Student: The target is a Transposase DDE domain-containing protein from Hymenobacteraceae: MDYSRAILSGTRSLLNQHFGTTDFKASTLDGLHLQTAVAVCHLLRNNLSKLLQILYRIDVDEQKVKKVMTCQTTAEVAENMAHLIIKRELQKVQTRFMYNRQN

The starting antibody Fv, numbered sequentially along its heavy (H:) and light (L:) chains: VH: EVQLLESGGGLVQPGGSLRLTCATSGFTSSSYVLSWVRQAPGKGLEWVSSYDDQFDDTYYADSVKGRFTISRDNSKSTLSLHMNSLRAEDSALYFCAKGVYAGSVGYYMDSWGQGTLVTVSS VL: DIQMTQSPSTLSASVGDRVTITCRASQSVLNLLAWYQQKPGKAPKLLIYTASKLQSGVPSRFSGSGSGTEFTLTISSLQPDDFATYYCQHYFNYPYTFGQGTKVEIK

Folding the sequences together gives this model.
């Protein structure tokens, strides 16, 4: 059974939920990555406290967050943070489907 | 320009050890993964191991876990594959390859070295 | 682990032919699929990434399509330079496995 559409939809839904928005609408993982980077870049500049709360809610690896924060530019931080966010959200969706398929 | 140059291949007896190195240069991003991919004579490509250079995470194919160790030097100039307990089925041309994360959820291998040959025989 | 199965294993074709190679994943890899070309004695070369995006410097006669579990590499008009072995690879999760390869030979 090909669950590709559900995996992508689930990832988009988790992003919207954790960021508290409906602005994540892209139909591809690359599109979601770009939208996430833009959102993170805005939060880095305007509300770091909210970004840290979002990262905690998503459950991104704290040591990896610390490494990403050492990048030289805000754009680099946002790009790499978006990678961590998307991989974590996708992992949750993938685990849900793997577990359900076995059970 | 990205450059990857493998070395350290050779003839080794079963049960022996070998260290492969890949000289790396010309990387413009810190968000990349380096991989070893091998190809037995007349066979297809087999992923062996990856090193995520940003987070220092290591990954191994089940066929090499516990026998091979991937490492990256502090100067970011070489990638190594320490191979122990070598078997005949490890005989292959070993490629070093690079992929980037930037703008992507995962990586594909956009740059490849020319490979170094490992032969395990008595 | 996700297995990648290519078909056909070997394909004979003439210059000018339209060539189609199929790659099947044992479970969804979304669009996280790459195609590589390899000539004897040479390193693989990236052709297509993200299932359908053409790598810089690759001729436009190469195209990729598909998502989920079924993927296709197409060469619209085969050229002498295209006789090679082609591999798909997913990059959805580790291990990042390759297909077994498709050898395109001169007829």
């Amino acid at each position: 059974m090909d669950y590709s559409r559900a995996i992508l939809s689930g990832t988009r839904s988790l992003l919207n939920q954790h960021f508290g928005t409906t602005d994540f609408k892209a139909s591809t993982l690359d599109g979601l990555h770009l939208q996430t980077a833009v959102a993170v870049c805005h939060l880095l500049r305007n509300n770091l406290s909210k970004l840290l709360q979002i990262l905690y809610r998503i459950d991104v690896d704290e040591q990896k967050v610390k490494k990403v924060m050492t990048c030289q530019t805000t754009a680099e931080v946002a790009e790499n943070m978006a990678h961590l966010i998307i991989k974590r959200e996708l992992q949750k969706v993938q685990t849900r489907f793997m577990y359900n398929r076995q059970n | 320009e990205v450059q990857l140059l493998e070395s350290g291949g050779g003839l080794v007896q079963p049960g022996g050890s070998l260290r492969l190195t890949c000289a790396t240069s010309g990387f413009t991003s810190s968000s990349y993964v380096l991989s070893w991919v091998r190809q037995a004579p007349g066979k297809g490509l087999e992923w062996v191991s990856s090193y995520d250079d940003q987070f220092d995470d290591t990954y191994y194919a089940d066929s090499v876990k516990g026998r091979f160790t991937i490492s990256r030097d502090n100067s970011k100039s070489t990638l190594s594959l320490h191979m122990n307990s070598l078997r005949a089925e490890d005989s292959a041309l070993y490629f070093c390859a690079k992929g980037v994360y930037a703008g992507s959820v995962g990586y594909y291998m956009d740059s490849w070295g020319q490979g170094t040959l490992v032969t395990v025989s008595s | 682990d996700i297995q990648m199965t290519q078909s056909p294993s070997t394909l004979s074709a003439s210059v000018g032919d339209r060539v189609t190679i199929t790659c099947r994943a044992s479970q969804s890899v979304l669009n996280l699929l790459a195609w590589y070309q390899q000539k004897p004695g040479k390193a693989p070369k990236l052709l297509i990434y993200t299932a359908s995006k053409l790598q810089s410097g690759v001729p436009s006669r190469f195209s990729g399509s598909g998502s989920g579990t079924e993927f296709t590499l197409t060469i619209s008009s085969l050229q002498p330079d295209d006789f090679a072995t082609y591999y798909c690879q997913h990059y959805f999760n580790y291990p990042y496995t390759f297909g077994q390869g498709t050898k395109v030979e001169i007829k």

Tutor: Every structure and outcome here is a computed prediction, with no binding measured.

Student: The first design has phenylalanine in place of H:Tyr101, asparagine in place of H:Gly103 and leucine in place of L:Asn31. In CDR-H3, the tyrosine rests on target His83 and the glycine's backbone hydrogen-bonds to target Glu79; L:Asn31 has no steady contact. Does binding strengthen, weaken or hold?

Tutor: It weakens greatly, by this estimate. No reliable pose emerges, so contacts can't explain why.

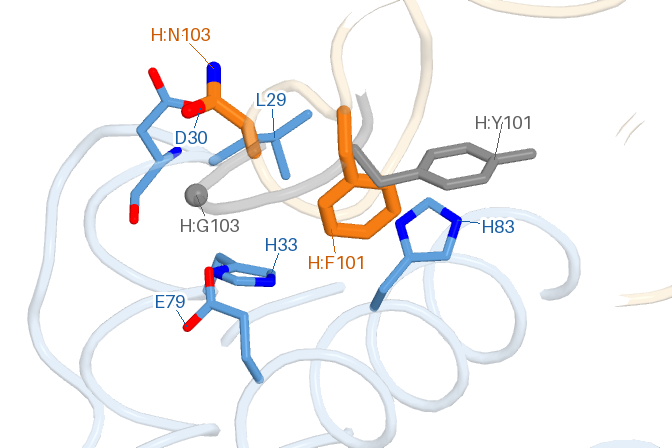
Phenylalanine at H:101 and asparagine at H:103, overlaid on the earlier pose near Glu79 and His83, with old side chains gray, new orange and target residues blue. The close-ups each come from a single predicted structure, whose polar contacts are dashed; only those that persist from model to model count as bonds in the text.

Student: Next come arginine in place of L:Ser28, isoleucine in place of L:Leu30 and histidine in place of L:Phe92. The serine hydrogen-bonds to target Ser4, the leucine contacts target Ser4, Ile7 and Leu29, and the phenylalanine target Leu90 and Gln94. Does this undermine the working design?

Tutor: Yes, severely, in the prediction. The placement becomes uncertain, perhaps because nonpolar packing is disturbed.

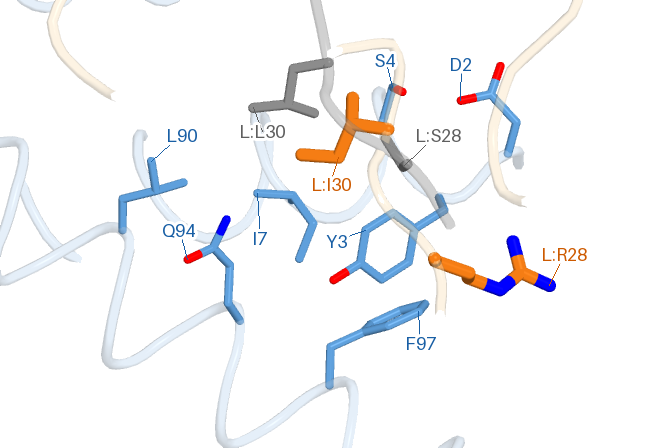
Arginine at L:28 and isoleucine at L:30 near target Ser4 and Ile7.

Student: Is it neutral to put alanine in place of L:Ser28, threonine in place of L:Leu32, which contacts target Leu29, and aspartate in place of the noncontacting L:Tyr96?

Tutor: No, it's predicted to be very detrimental, with no dependable pose. Alanine lacks serine's hydrogen-bonding hydroxyl, but any of the substitutions could be responsible.

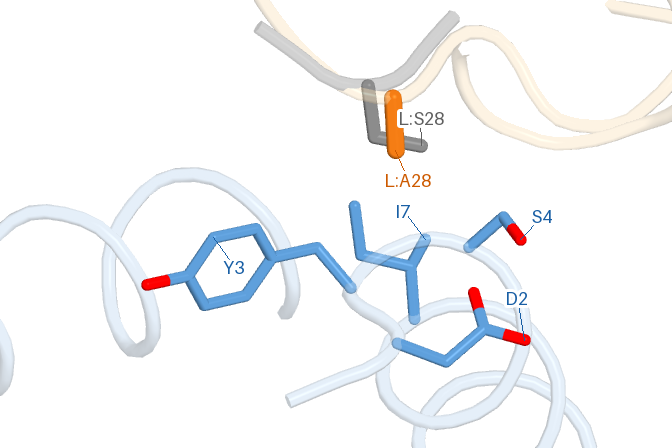
Alanine at L:28 near target Ser4.

Student: Take asparagine in place of H:Ser31, glycine in place of H:Ser104 and leucine in place of L:Phe92. H:Ser31 hydrogen-bonds to target Asn80, and H:Ser104's backbone to target His83. Is binding enhanced?

Tutor: Yes, greatly, as modelled, and this becomes the working design. H:Asn31 hydrogen-bonds to both Asn80 and His83, while H:Gly104 and L:Leu92 only graze the target. H:Tyr101 gains a hydrogen bond to target His33, and H:Tyr107 settles against His83. The longer amide and a more flexible CDR-H3 may both help.

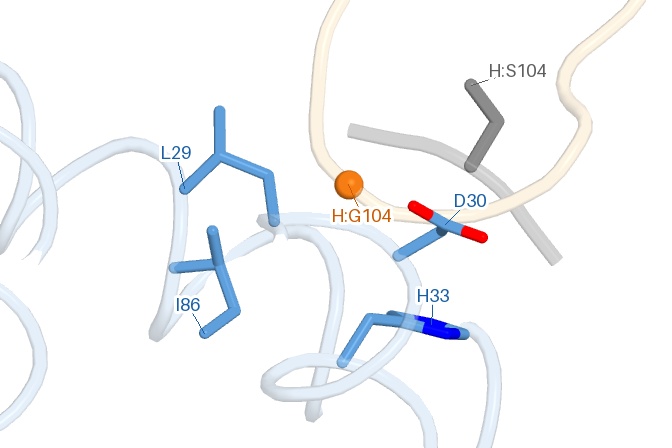
Glycine at H:104 near target Leu29, Asp30, His33 and Ile86.

Student: In CDR-H2, H:Gln54 now just brushes target Lys67, Val68, Cys71 and Asn80. Does leucine in place of it give a better predicted binder?

Tutor: No, predicted worse. Leucine lies against Asn80, but H:Tyr101 loses His33 and H:Tyr107 loses its packing on His83, which may outweigh the gain.

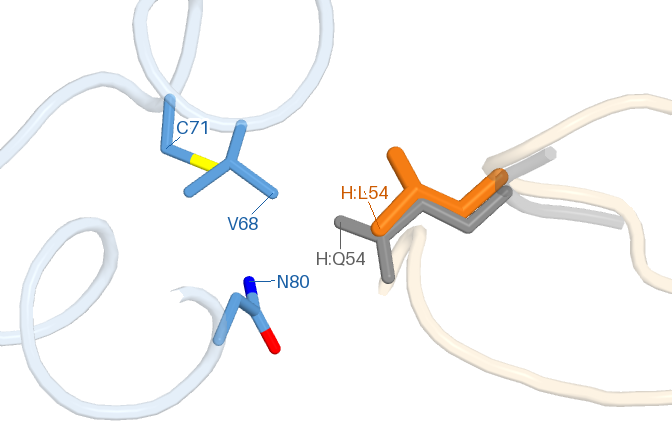
Leucine at H:54 near target Val68, Cys71 and Asn80.

Student: Consider arginine in place of H:Tyr101, asparagine in place of H:Gly103, methionine in place of H:Tyr107 and glutamate in place of L:Leu30. The tyrosines hold the target histidines, the glycine skims target Asp30 and His33, and the leucine sits on target Ile7, Leu8 and Leu29. What's your estimate?

Tutor: Much weaker predicted binding, without a trustworthy pose. A charge on that nonpolar patch is one plausible cause.

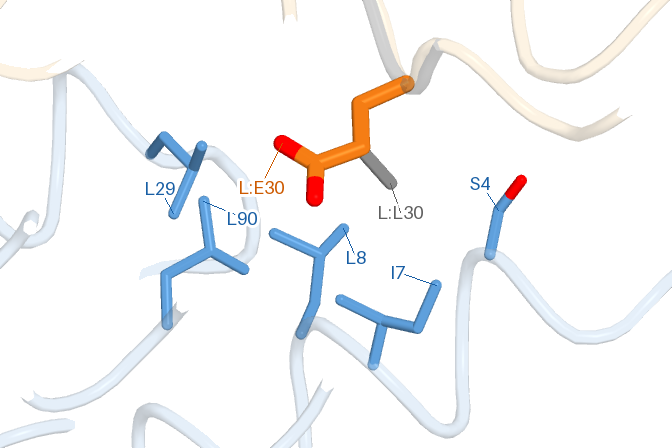
Glutamate at L:30, overlaid on the earlier pose near target Ile7, Leu8 and Leu29.

Student: H:Asp56 forms a salt bridge with target Lys67. Does threonine in place of it undermine the working design?

Tutor: Yes, the prediction is worse. Uncharged threonine finds no steady partner, so the lost bridge probably costs something here.

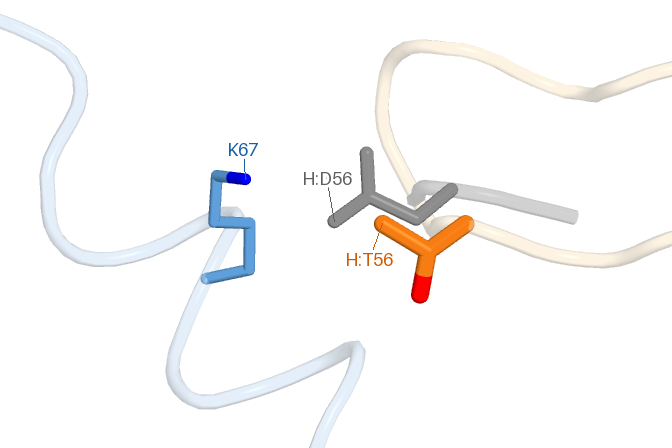
Threonine at H:56 near target Lys67.

Student: Is it neutral to have leucine in place of H:Gly103, glutamate in place of H:Gly104 and glutamate in place of L:Asn93? The glycines lie lightly by target Asp30 and His33, and the asparagine by target Gln94.

Tutor: No, it's computed to be highly detrimental, and the pose is unresolved. Side chains may crowd the loop, or Asp30 may repel the added charge.

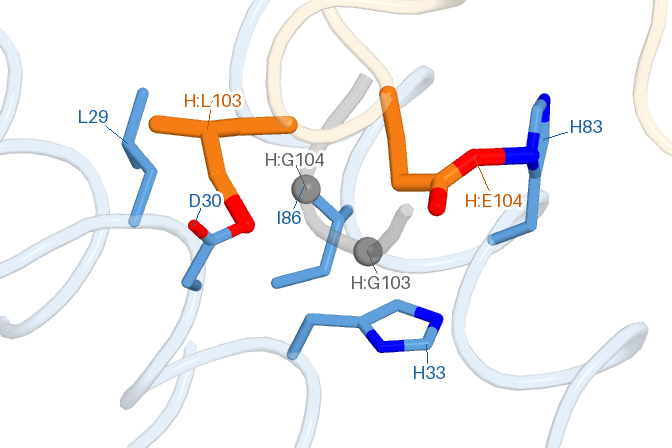
Leucine at H:103 and glutamate at H:104 near target Asp30, His33 and His83.

Student: Now histidine in place of H:Ser30, threonine in place of H:Gly103 and aspartate in place of L:Lys53. The serine hydrogen-bonds to target Glu76, and the lysine pairs with target Asp30. Is binding enhanced?

Tutor: No, predicted binding drops sharply. Both interactions vanish, threonine makes only glancing contact, and H:Tyr101 loses His33. Aspartate probably suits the acidic Asp30 poorly.

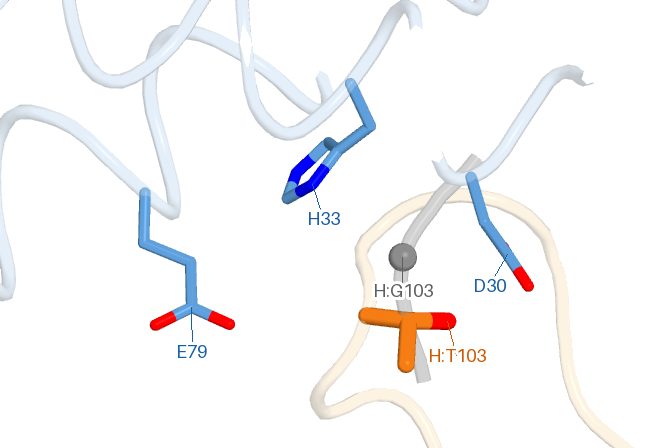
Threonine at H:103 near target Asp30, His33 and Glu79.

Student: What about leucine in place of H:Phe55, leucine in place of H:Tyr101, histidine in place of H:Tyr107 and isoleucine in place of the noncontacting H:Met109? The phenylalanine covers target Lys64, Lys67, Val68 and Leu84, and both tyrosines touch target His83. A better binder?

Tutor: No, predicted worse. H:Leu55 keeps only Lys64 and Leu84; H:Leu101 keeps His83, but H:His107 hardly reaches it. The smaller side chains at H:55 and H:107 may cover too little.

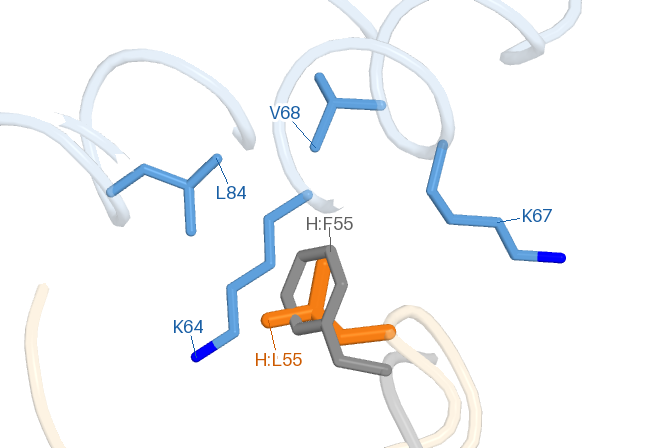
Leucine at H:55 near target Lys64, Lys67, Val68 and Leu84.

Student: How do you estimate tyrosine in place of H:Gly104, asparagine in place of H:Gly106 and valine in place of L:Leu30? Both glycines graze target His83, and the leucine fills the nonpolar patch around target Ile7.

Tutor: Binding weakens greatly, by this estimate, and no convincing pose forms. The loop may lack room for tyrosine.

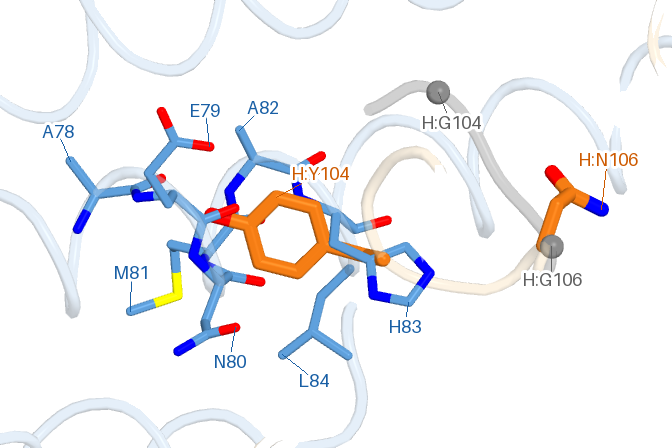
Tyrosine at H:104 and asparagine at H:106, overlaid on the earlier pose near target Glu79 and His83.

Student: In CDR-L1, L:Leu32 now scarcely meets target Leu29. Does valine in place of it undermine the working design?

Tutor: No, it's predicted to build on it, and is carried forward. Valine touches Leu29 just as lightly, so contacts don't explain the gain.

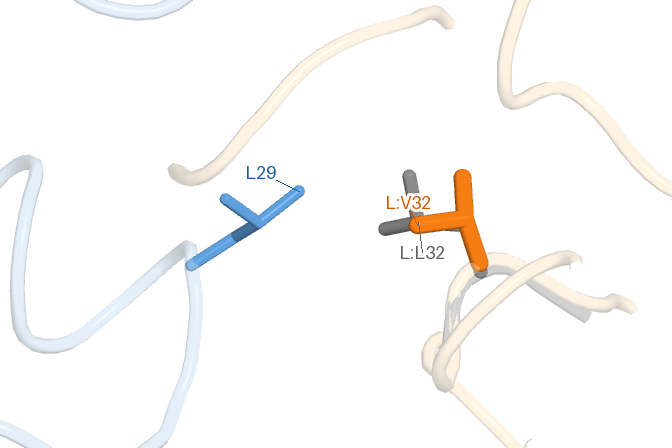
Valine at L:32 near target Leu29.

Student: Take leucine in place of H:Gln54, glycine in place of H:Asp56, leucine in place of H:Tyr101 and leucine in place of L:Val32. The glutamine and valine make faint contact, the aspartate pairs with target Lys67, and the tyrosine holds target His33 and His83. Is that neutral?

Tutor: No, it's predicted beneficial, and becomes the working design. The salt bridge and H:101's hold on His33 go, but H:Leu54 packs against target Lys67 and Asn80, and H:Leu101 against His83. The backbones of H:Gly103 and H:Gly104 hydrogen-bond to target Asp30 and His83, respectively, and H:Tyr107 to His83. Leucine at H:54 fares worse alone, so context apparently matters.

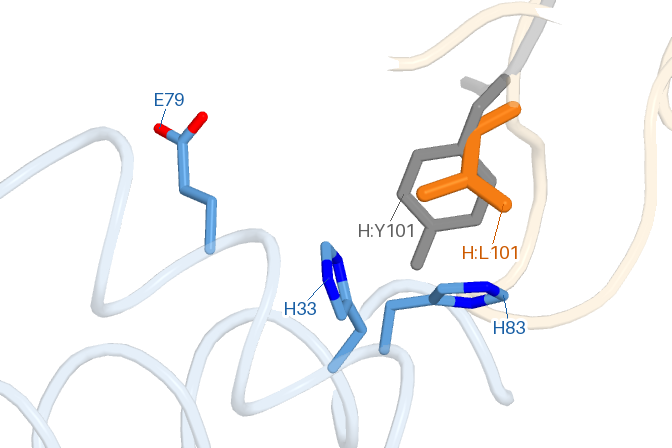
Leucine at H:101 near target His33, Glu79 and His83.

Student: Consider valine in place of H:Ser30, arginine in place of H:Gly103, glutamine in place of H:Val105 and valine in place of L:Ser28. The serines and glycine hydrogen-bond to target Glu76, Ser4 and Asp30, and H:Val105 contacts target Ile86, Lys87 and Leu90. Is binding enhanced?

Tutor: No, modelled binding is reduced. Arginine pairs with target Glu79, glutamine hydrogen-bonds to His83, and L:Val28 touches target Tyr3, Ser4 and Ile7. These apparently don't repay the lost hydrogen bonds and nonpolar packing.

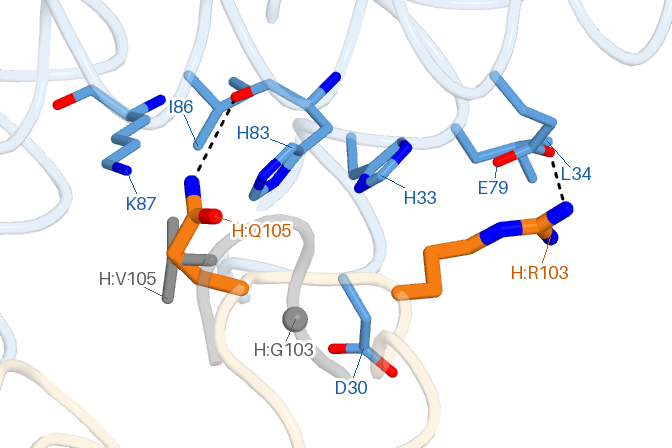
Arginine at H:103 and glutamine at H:105 near target Glu79, His83 and Lys87.

Student: And threonine in place of H:Ser30, aspartate in place of H:Leu54, aspartate in place of H:Phe55 and serine in place of H:Gly103? The serine and glycine bond to target Glu76 and Asp30, while the others pack around target Lys67. A better binder?

Tutor: No, predicted far worse, with no credible pose. Despite the lysines, that surface probably needs nonpolar cover.

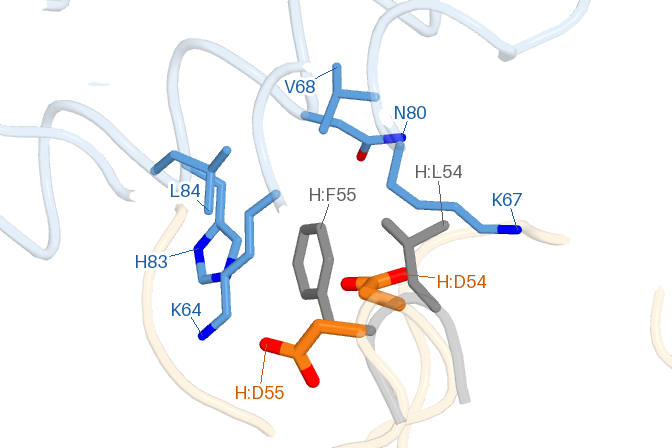
Aspartates at H:54 and H:55, overlaid on the earlier pose near target Lys64, Lys67, Val68 and Leu84.

Student: Which design is best overall?

Tutor: The one carrying H:Asn31, H:Leu54, H:Gly56, H:Leu101, H:Gly104 and L:Leu92, predicted to be far better than the start, with a confidently modelled interface: VH: EVQLLESGGGLVQPGGSLRLTCATSGFTSSNYVLSWVRQAPGKGLEWVSSYDDLFGDTYYADSVKGRFTISRDNSKSTLSLHMNSLRAEDSALYFCAKGVLAGGVGYYMDSWGQGTLVTVSS VL: DIQMTQSPSTLSASVGDRVTITCRASQSVLNLLAWYQQKPGKAPKLLIYTASKLQSGVPSRFSGSGSGTEFTLTISSLQPDDFATYYCQHYLNYPYTFGQGTKVEIK

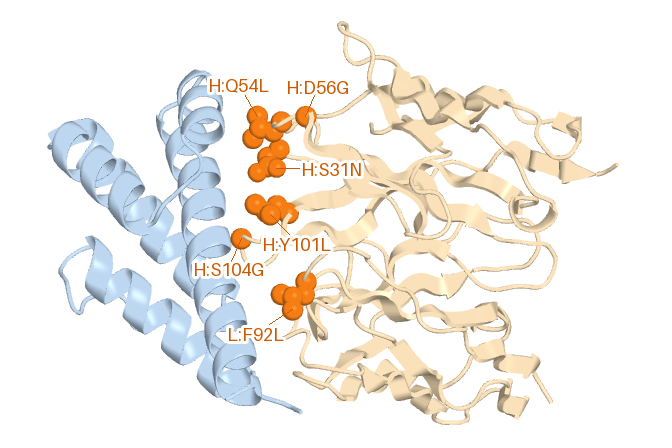
The final complex, with the target pale blue, the binder pale orange and changed side chains as orange spheres.

Student: What does this target want?

Tutor: The predictions favor nonpolar side chains on its helices: H:Phe55 over target Val68 and Leu84, H:Val105 on Ile86 and Leu90, and L:Leu30 on Ile7 and Leu29. Around target His83, they favor H:Leu101, H:Tyr107 and glycines at H:103 and H:104 that bond through their backbones. Polar partners complete the interface: H:Ser30 for target Glu76, H:Asn31 for Asn80, L:Ser28 for Ser4, H:Asp57 for Lys64 and L:Lys53 for Asp30. They disfavor replacing those glycines, putting charge on the nonpolar patches and reversing the charge at L:53, though these lessons come from grouped substitutions, which leave individual blame uncertain.